# Designing a minibinder against N-alpha-acetyltransferase 20

The target is N-alpha-acetyltransferase 20 from a protostome animal, possibly a single domain of the protein. The binder is a helical miniprotein of 91 residues.

Target sequence: MICSNLTMSHWPEYFQVAESPSGEIMGYIMGKAEGQGENWHGHITALTVSPNYRRLGLAAMLIEFLEKVSEKKQAYFVDLFVRVSNKVAIKMYQQLGYIVYRTVLEYYNGNPDEDAFDMRKALSRDVKKKSVIPLTHPVRPEEID

Starting binder: MSPEEKFVADARQLAAEAEELGLDEGGNEPTEKQLAVLYRMKAQRVGLEAEAAEVEAELRRSNSEEAREELAYIRVLIKIIDHRLAHAGIQ

Predicted starting complex, target first:
Amino acid sequence: MICSNLTMSHWPEYFQVAESPSGEIMGYIMGKAEGQGENWHGHITALTVSPNYRRLGLAAMLIEFLEKVSEKKQAYFVDLFVRVSNKVAIKMYQQLGYIVYRTVLEYYNGNPDEDAFDMRKALSRDVKKKSVIPLTHPVRPEEID
Amino acid sequence: MSPEEKFVADARQLAAEAEELGLDEGGNEPTEKQLAVLYRMKAQRVGLEAEAAEVEAELRRSNSEEAREELAYIRVLIKIIDHRLAHAGIQ
């Protein structure tokens, strides 16, 4: 399943690219570390897998890479935003251990605007899993830390 | 600014644009707001091409590994932008 000829670029630490031997983009992940105190976490800013390379487990590999970098940085959790309508991505993240932590109202601009789910996965530093107890109410984008 | 710092800044700018654009769900035409982001990515691409040209000239003079690595990273960013633009049907 994993392509043995996959070329990965990884500069900066939260940036990883999978290229075919011919130099085609197979997929990439972009992220950052952010937050203070117990909100110190890794954030998936972007994840793309080219249609020609889907169903090869590449998305899981790229996410695992970012999770490992986040563990090394002593993060408590990893999070991401996803459109509430993107059921395929939501299901994929749930299968990888992410949960819907909260809804962020009108996070994505459009006509109409669209809500995001803020999805989280606790890392080993969050021993008591405090970071993944879901909020009981939605939030506005300006309320995000 | 060091080449690493410049790449980090460029990568962060691209990542912020990609997050604003959202995950690509396929098949749909971009909204006006998504088009604005895509054209900002296209503008960033022009700057990256200029940077690549400068680094290529430096690489020819110095044959340094640092210049080679810098060029490779700039080209990856350009490929990522091209991938997003092509998926949205933008030349």

The site centres on a hydrophobic surface formed by target W11, P12, F15, I25, Y28 and M30, with the polar target residues E19, H43, R83 and N86 around it. The binder covers it mainly with helices 1 and 3.

All structures and binding effects described here come from computation, and none has been measured experimentally. Each mutant is made from, and compared with, the working design, meaning the best one so far.

## 1. A15→K and K33→R

Q: What follows from A15→K in helix 1 together with K33→R in helix 2?

A: The mutant is inferior by the score and is dropped. Binder A15 lies against target M30 and T45, and binder K33 against target N109. The mutant cannot be placed reliably on the target. A long, charged lysine may not fit the alanine's space, though either change could be responsible.

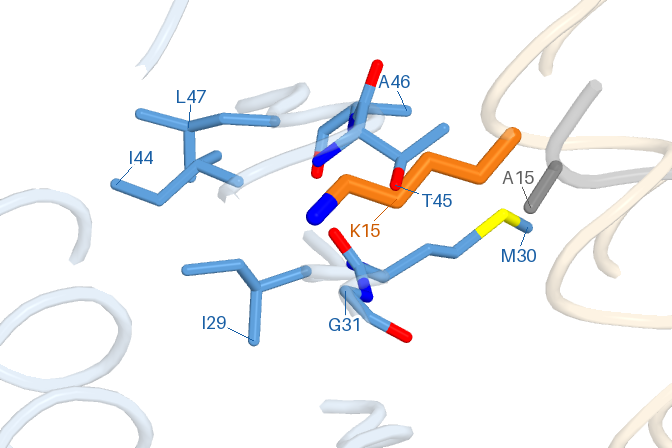
A15→K overlaid on the earlier pose, with the old side chain gray, the new one orange and target residues, including M30 and T45, blue. Throughout, dashed lines are the polar contacts of just the one model drawn; a bond that most other predictions lack is treated as absent in the text.

## 2. G22→W and K79→M

Q: How does the loop change G22→W fare alongside K79→M in helix 3?

A: The predicted effect is negative. Binder G22 only grazes target R83 and Y108, whereas binder K79 forms a salt bridge with target E19, hydrogen-bonds to the target G23 backbone and rests on target I25. The mutant's binding mode is uncertain, but methionine cannot replace those polar links, and tryptophan may crowd the loop.

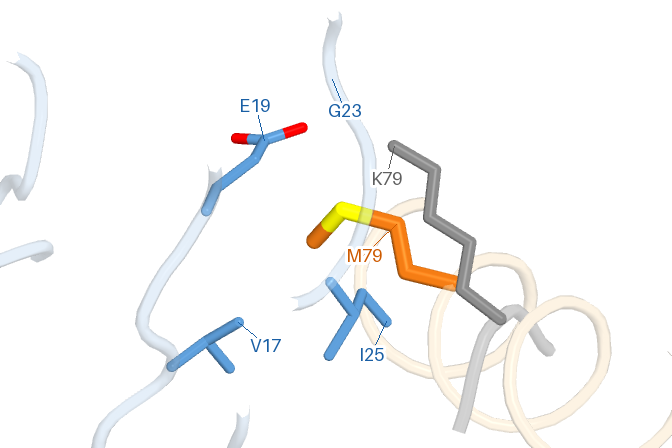
K79→M beside target E19, G23 and I25.

## 3. A16→E and I80→L

Q: What do A16→E in helix 1 and I80→L in helix 3 do?

A: They make the design inferior by the score. Binder A16 just brushes target T45, while binder I80 nestles against target F15, Y28 and M30. No dependable complex emerges for the mutant. The hydrophobic patch may prefer isoleucine's branching, or the added charge may be unwelcome.

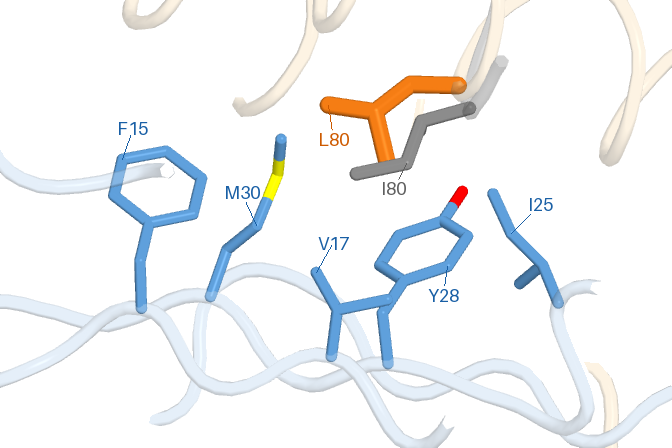
I80→L with target F15, Y28 and M30.

## 4. K79→R

Q: What happens with K79→R alone?

A: Its predicted effect is negative, so lysine stays. Arginine keeps the charge that pairs with target E19, yet the mutant has no well-defined placement. Its broader, flat tip may suit the space by target G23 and I25 less well.

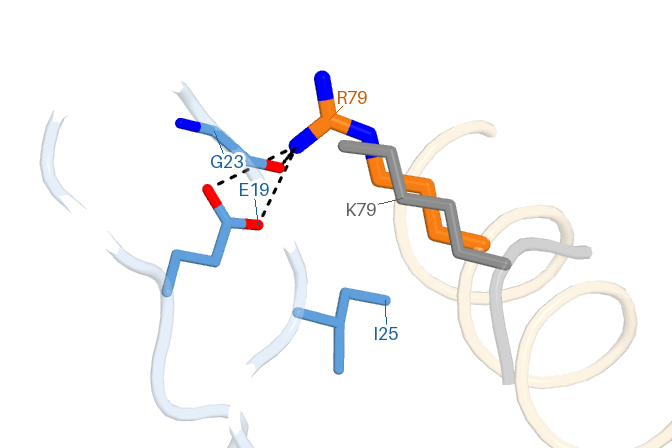
K79→R near target E19, G23 and I25.

## 5. H87→M

Q: How does H87→M, near the end of helix 3, compare?

A: It is about level by the score and is not adopted. Binder H87 has no lasting target contact, whereas methionine reaches target T48. Binder R12 gains a salt bridge with target E13 and binder H83 meets target S50, but binder V76 leaves target V17. Added contacts need not improve a design.

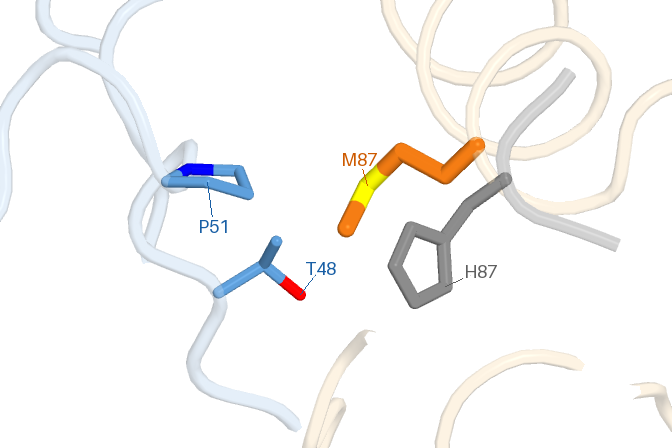
H87→M with target T48 and P51.

## 6. E25→M and L77→Y

Q: What results from E25→M in the loop and L77→Y in helix 3?

A: By the score, this mutant is inferior. Binder E25 normally leans on target N86, and binder L77 on target F15. The new contacts cannot be read with confidence. Tyrosine may be too bulky or polar there, although the loss of the loop's charge could also matter.

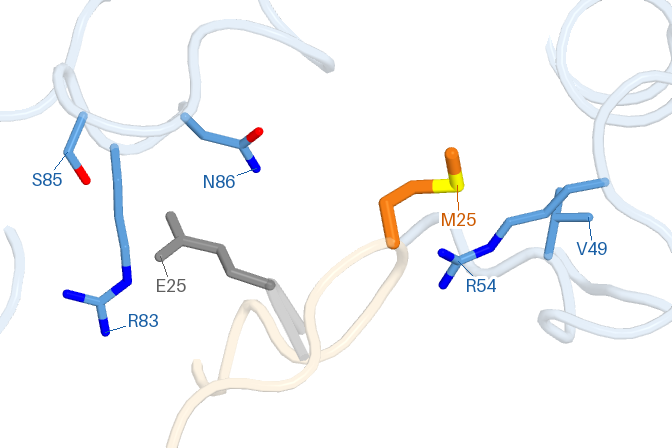
E25→M overlaid on the earlier pose, near target R83, S85 and N86.

## 7. V76→H and L77→F

Q: What comes of placing two rings in helix 3, through V76→H and L77→F?

A: The pair has a negative predicted effect. The aliphatic binder residues V76 and L77 contact target V17 and F15, respectively, and the mutant finds no convincing fit. Rigid rings may keep the helix from settling onto this surface.

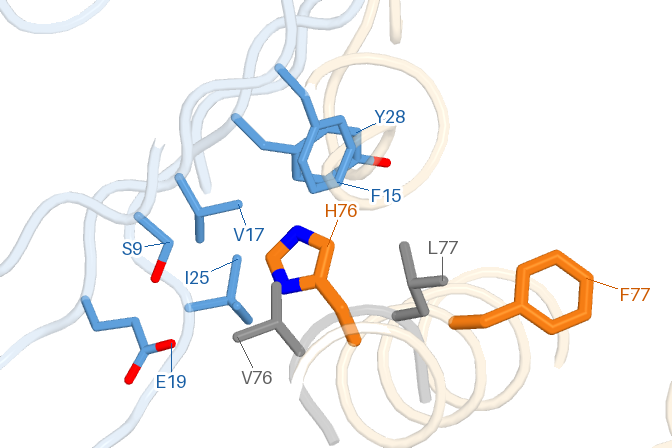
V76→H and L77→F overlaid on the earlier pose, near target F15 and V17.

## 8. A18→L and A86→G

Q: How does the design respond to A18→L in helix 1 and A86→G in helix 3?

A: The mutant is superior by the score and becomes the working design. Binder A18 scarcely reaches target A46, but leucine packs against target Y28, M30 and A46. Binder position 86 has no steady contact before or after, and binder H83 gains a hydrogen bond to target S50. Filling hydrophobic space is a plausible explanation, though neither change is tested alone.

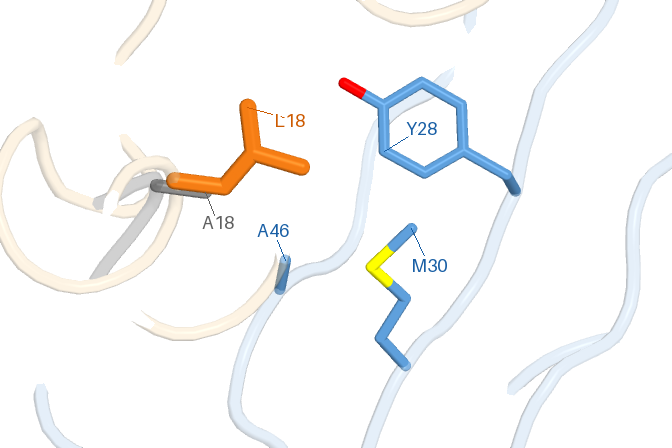
A18→L with target Y28, M30 and A46.

## 9. E20→I and L77→M

Q: What is the effect of E20→I in helix 1 with L77→M in helix 3?

A: The predicted effect is strongly negative. Binder E20 skims target Y108, binder L77 sits on target F15, and the mutant gives no trustworthy arrangement. Flexible methionine may pack less snugly, or removing the glutamate may disturb the binder. The old contacts alone do not explain so large a drop.

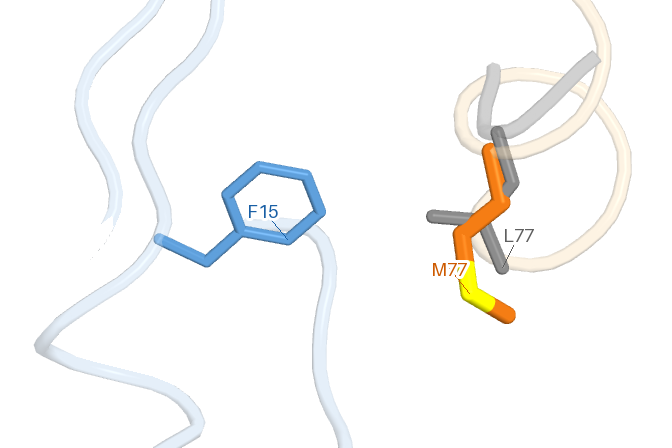
L77→M next to target F15.

## 10. F7→M and L18→T

Q: Where do F7→M and L18→T, both in helix 1, leave the design?

A: They leave it inferior by the score. Binder F7 covers target W11 and P12, while binder L18 engages target Y28, M30 and A46. The mutant's position is unresolved. Giving up an aromatic ring and putting a small polar residue in place of leucine probably thins the hydrophobic packing.

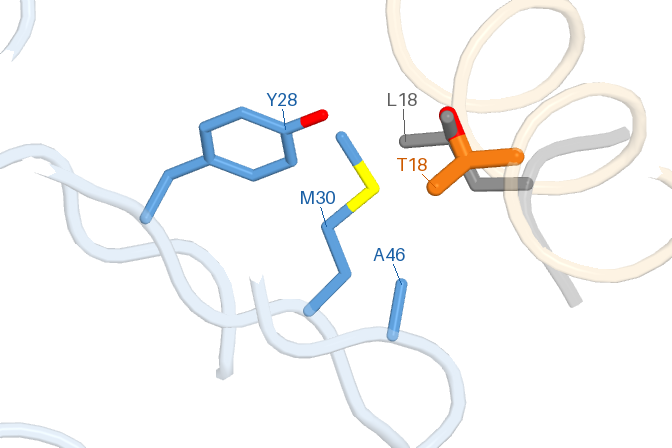
L18→T beside target Y28, M30 and A46.

## 11. T31→S and R84→E

Q: What happens when the loop change T31→S accompanies R84→E in helix 3?

A: The predicted effect is positive, and both changes carry forward. Neither old residue contacts the target steadily, nor does the new serine. Binder E84, however, hydrogen-bonds to target Y28, while the bond from binder H83 to target S50 disappears. A carboxylate is a good acceptor for a tyrosine hydroxyl, which may explain the gain, but the serine could contribute indirectly.

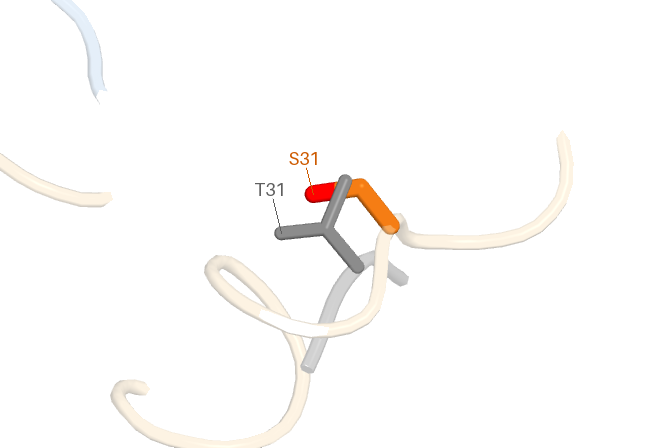
T31→S, with no target residue near enough to show.

## 12. E69→A and Y73→V

Q: How do the smaller side chains of E69→A and Y73→V fare in helix 3?

A: The result is inferior by the score. Binder position 69 forms no steady contact either way. Binder Y73 lies on target W11, and valine touches target L6 and M8 as well. Binder V8, A11 and V76 also pick up target H10, W11 and L6, respectively. These gains leave the decline unexplained, though the tyrosine ring may be missed.

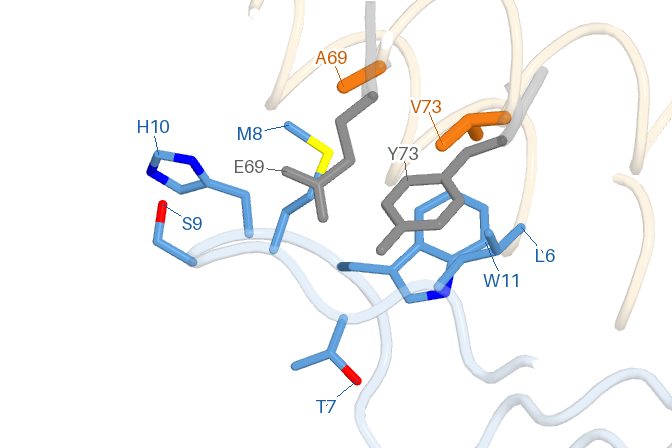
Y73→V and E69→A with target L6, M8 and W11.

## 13. A16→S and K79→G

Q: What do A16→S in helix 1 and K79→G in helix 3 bring?

A: Their predicted effect is negative. Binder position 16 still only brushes target T45. Glycine loses the lysine's links to target E19 and G23 and hardly reaches target I25. Binder H83 also leaves target I25, although binder F7 gains target F15. The lost polar links and glycine's low helix propensity are likely contributors.

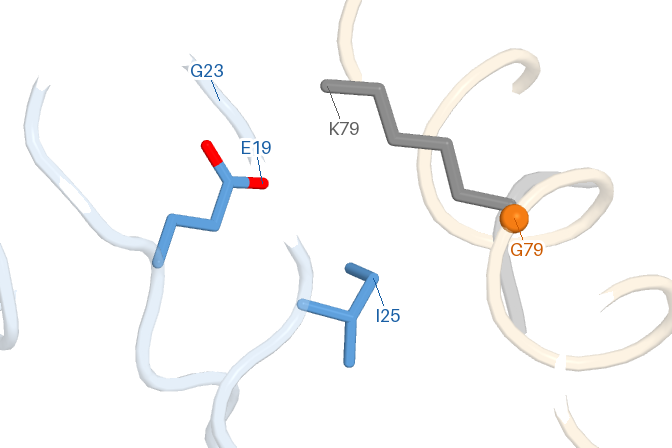
K79→G with target E19, G23 and I25.

## 14. L18→N

Q: What does L18→N do on its own?

A: It is far inferior by the score. Leucine's packing against target Y28, M30 and A46 gives way to a complex that cannot be modelled reliably. Asparagine is similar in size but polar, so this single change suggests that the position needs a hydrophobic side chain.

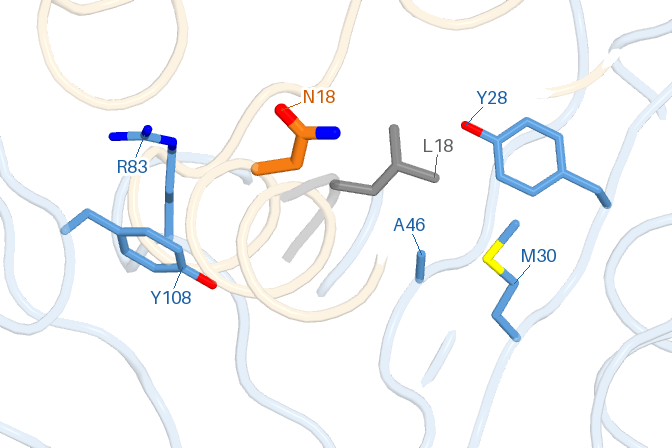
L18→N overlaid on the earlier pose, near target Y28, M30 and A46.

## 15. L18→W and L23→F

Q: How do L18→W in helix 1 and L23→F in the following loop perform?

A: A large negative effect is predicted. Binder L18 fits against target Y28, M30 and A46, while binder L23 lightly touches target L47, T48 and N86. With both aromatic, no credible binding mode remains. Tryptophan may overfill the leucine's space, though phenylalanine could share the blame.

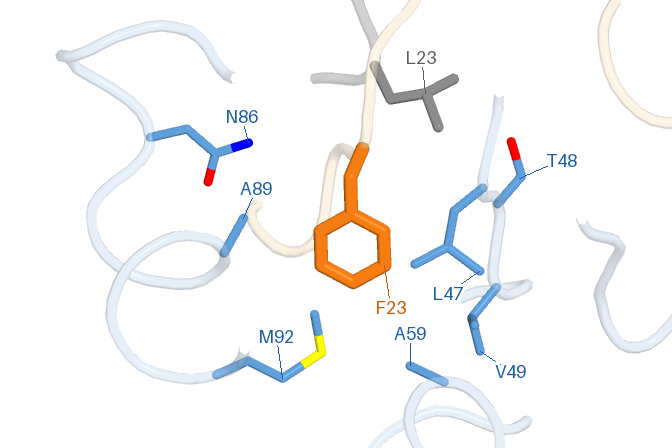
L23→F among target L47, T48 and N86.

## 16. L23→E and H87→M

Q: What is the outcome of L23→E in the loop combined with H87→M in helix 3?

A: This mutant is superior by the score and takes over as the working design. In place of leucine's glancing contacts, binder E23 hydrogen-bonds to target N86 and, through its backbone, to target R83. Binder M87 rests on target P51, where histidine had no steady partner. Binder E4 and V8 gain target P12, and binder F7 gains target F15.

Glutamate plausibly suits this polar edge. H87→M alone is neutral in mutant 5, which points toward L23→E or the combination, but that comparison uses an earlier design.

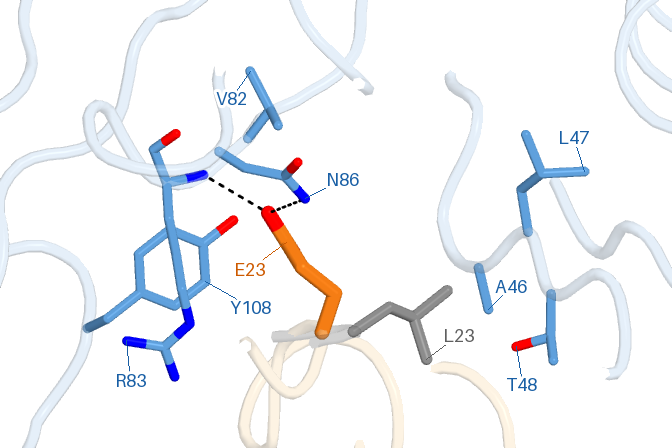
L23→E with target T48, R83 and N86.

## 17. A11→K

Q: What follows from A11→K in helix 1?

A: The predicted effect is positive, and the lysine is kept. Binder A11 contacts only target F15. Lysine lies along target E13, F15 and M30, forms a salt bridge with target E13 and hydrogen-bonds to the backbones of target E13 and G31. Its hydrocarbon stem seems to suit the hydrophobic surface while its charged tip reaches polar partners.

Binder R12 also pairs with target E13, and binder A72 and V76 gain target W11 and F15, respectively. Binder V8 loses its packing on target P12.

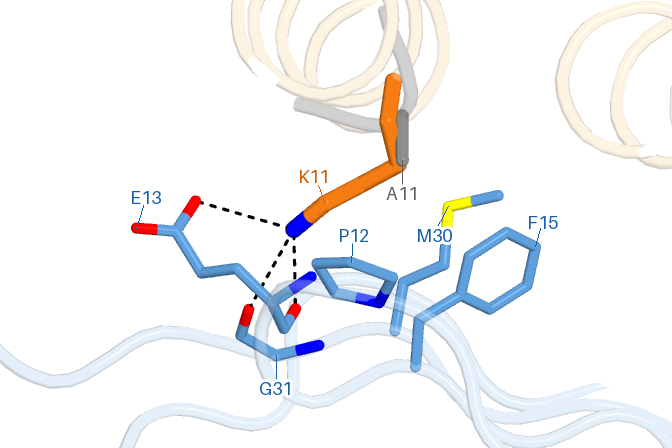
A11→K with target E13, F15, M30 and G31.

## 18. V8→L and E69→L

Q: What do two leucines, V8→L in helix 1 and E69→L in helix 3, produce?

A: They produce a design that is inferior by the score. Binder position 8 stays in marginal contact with target P12, and binder L69 newly reaches target M8. Binder K11 gains target P12 but loses its salt bridge and hydrogen bond to target E13 and its packing on target M30. Those losses probably outweigh the additions.

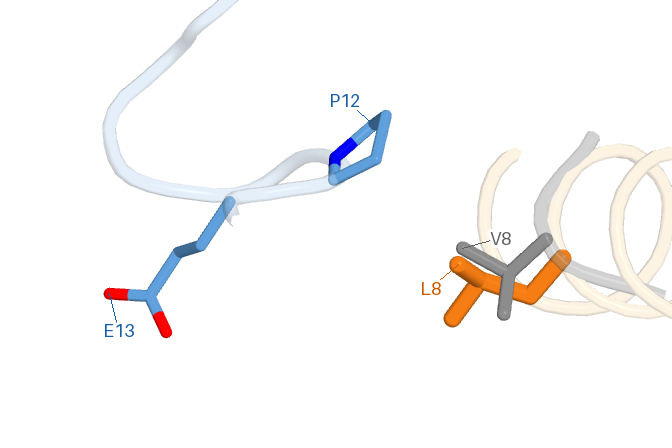
V8→L near target P12 and E13.

## 19. E70→W and K79→R

Q: How does helix 3 take E70→W together with K79→R?

A: The predicted effect is strongly negative, and neither change is kept. Binder position 70 has no steady target contact in either form, and arginine retains lysine's contacts with target E19, G23 and I25. Binder E19 gains a hydrogen bond to target Y107 and binder Y73 meets target M8, but binder K11 and R12 lose their polar links to target E13. That disruption may explain the drop. K79→R is also unfavorable alone in mutant 4, though its share here is unknown.

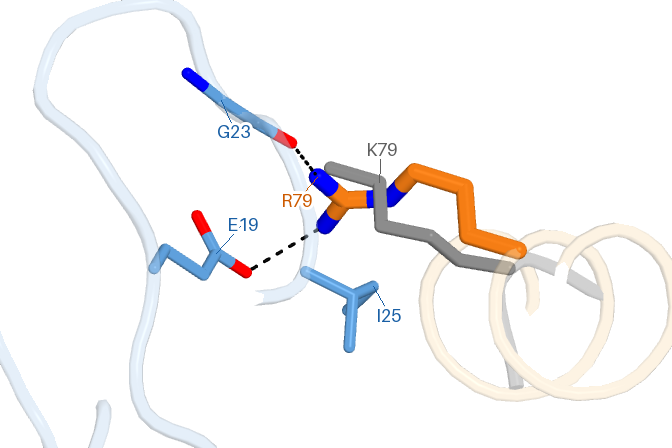
K79→R beside target E19, G23 and I25.

## What this target wants from a binder

The best design is mutant 17, which is far superior to the start by the score and has a confidently predicted interface. It carries A11→K, A18→L, L23→E, T31→S, R84→E, A86→G and H87→M.

Final binder: MSPEEKFVADKRQLAAELEELGEDEGGNEPSEKQLAVLYRMKAQRVGLEAEAAEVEAELRRSNSEEAREELAYIRVLIKIIDHELGMAGIQ

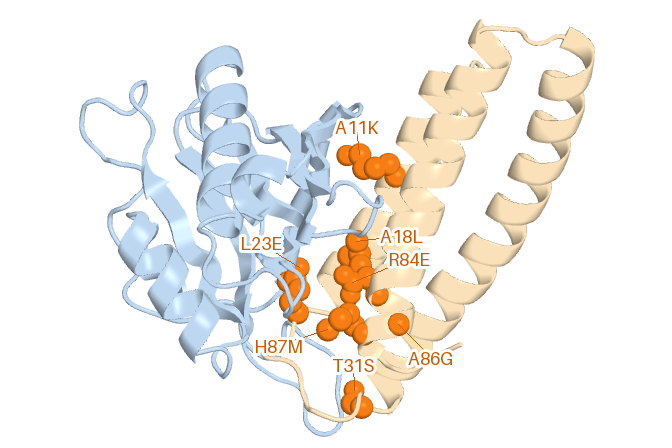
The whole final complex, with the target pale blue, the binder pale orange and the side chains that differ from the start as orange spheres.

The predictions favor a closely fitted hydrophobic centre. Binder L18 and I80 supply medium-sized aliphatic side chains for target Y28 and M30, while binder V76 and L77 cover target F15. The aromatic binder residues F7 and Y73 meet target W11 and P12, and the small binder A15 sits against target M30 and T45.

Around this centre, they favor well-placed polar groups: lysine at binder position 11 for target E13 and G31, and lysine at 79 for target E19 and G23. Glutamates at binder positions 23 and 84 reach target N86 and Y28, respectively, although each is tested only alongside another change.

The predictions argue most directly against asparagine at binder position 18 and arginine at 79. Paired changes also caution against threonine or tryptophan at 18, other replacements for binder K79, substitutions of binder L77, and anything that separates binder K11 from target E13. Extra contacts alone do not ensure better predicted binding, and they appear most useful when the central packing and the lysines' links stay intact.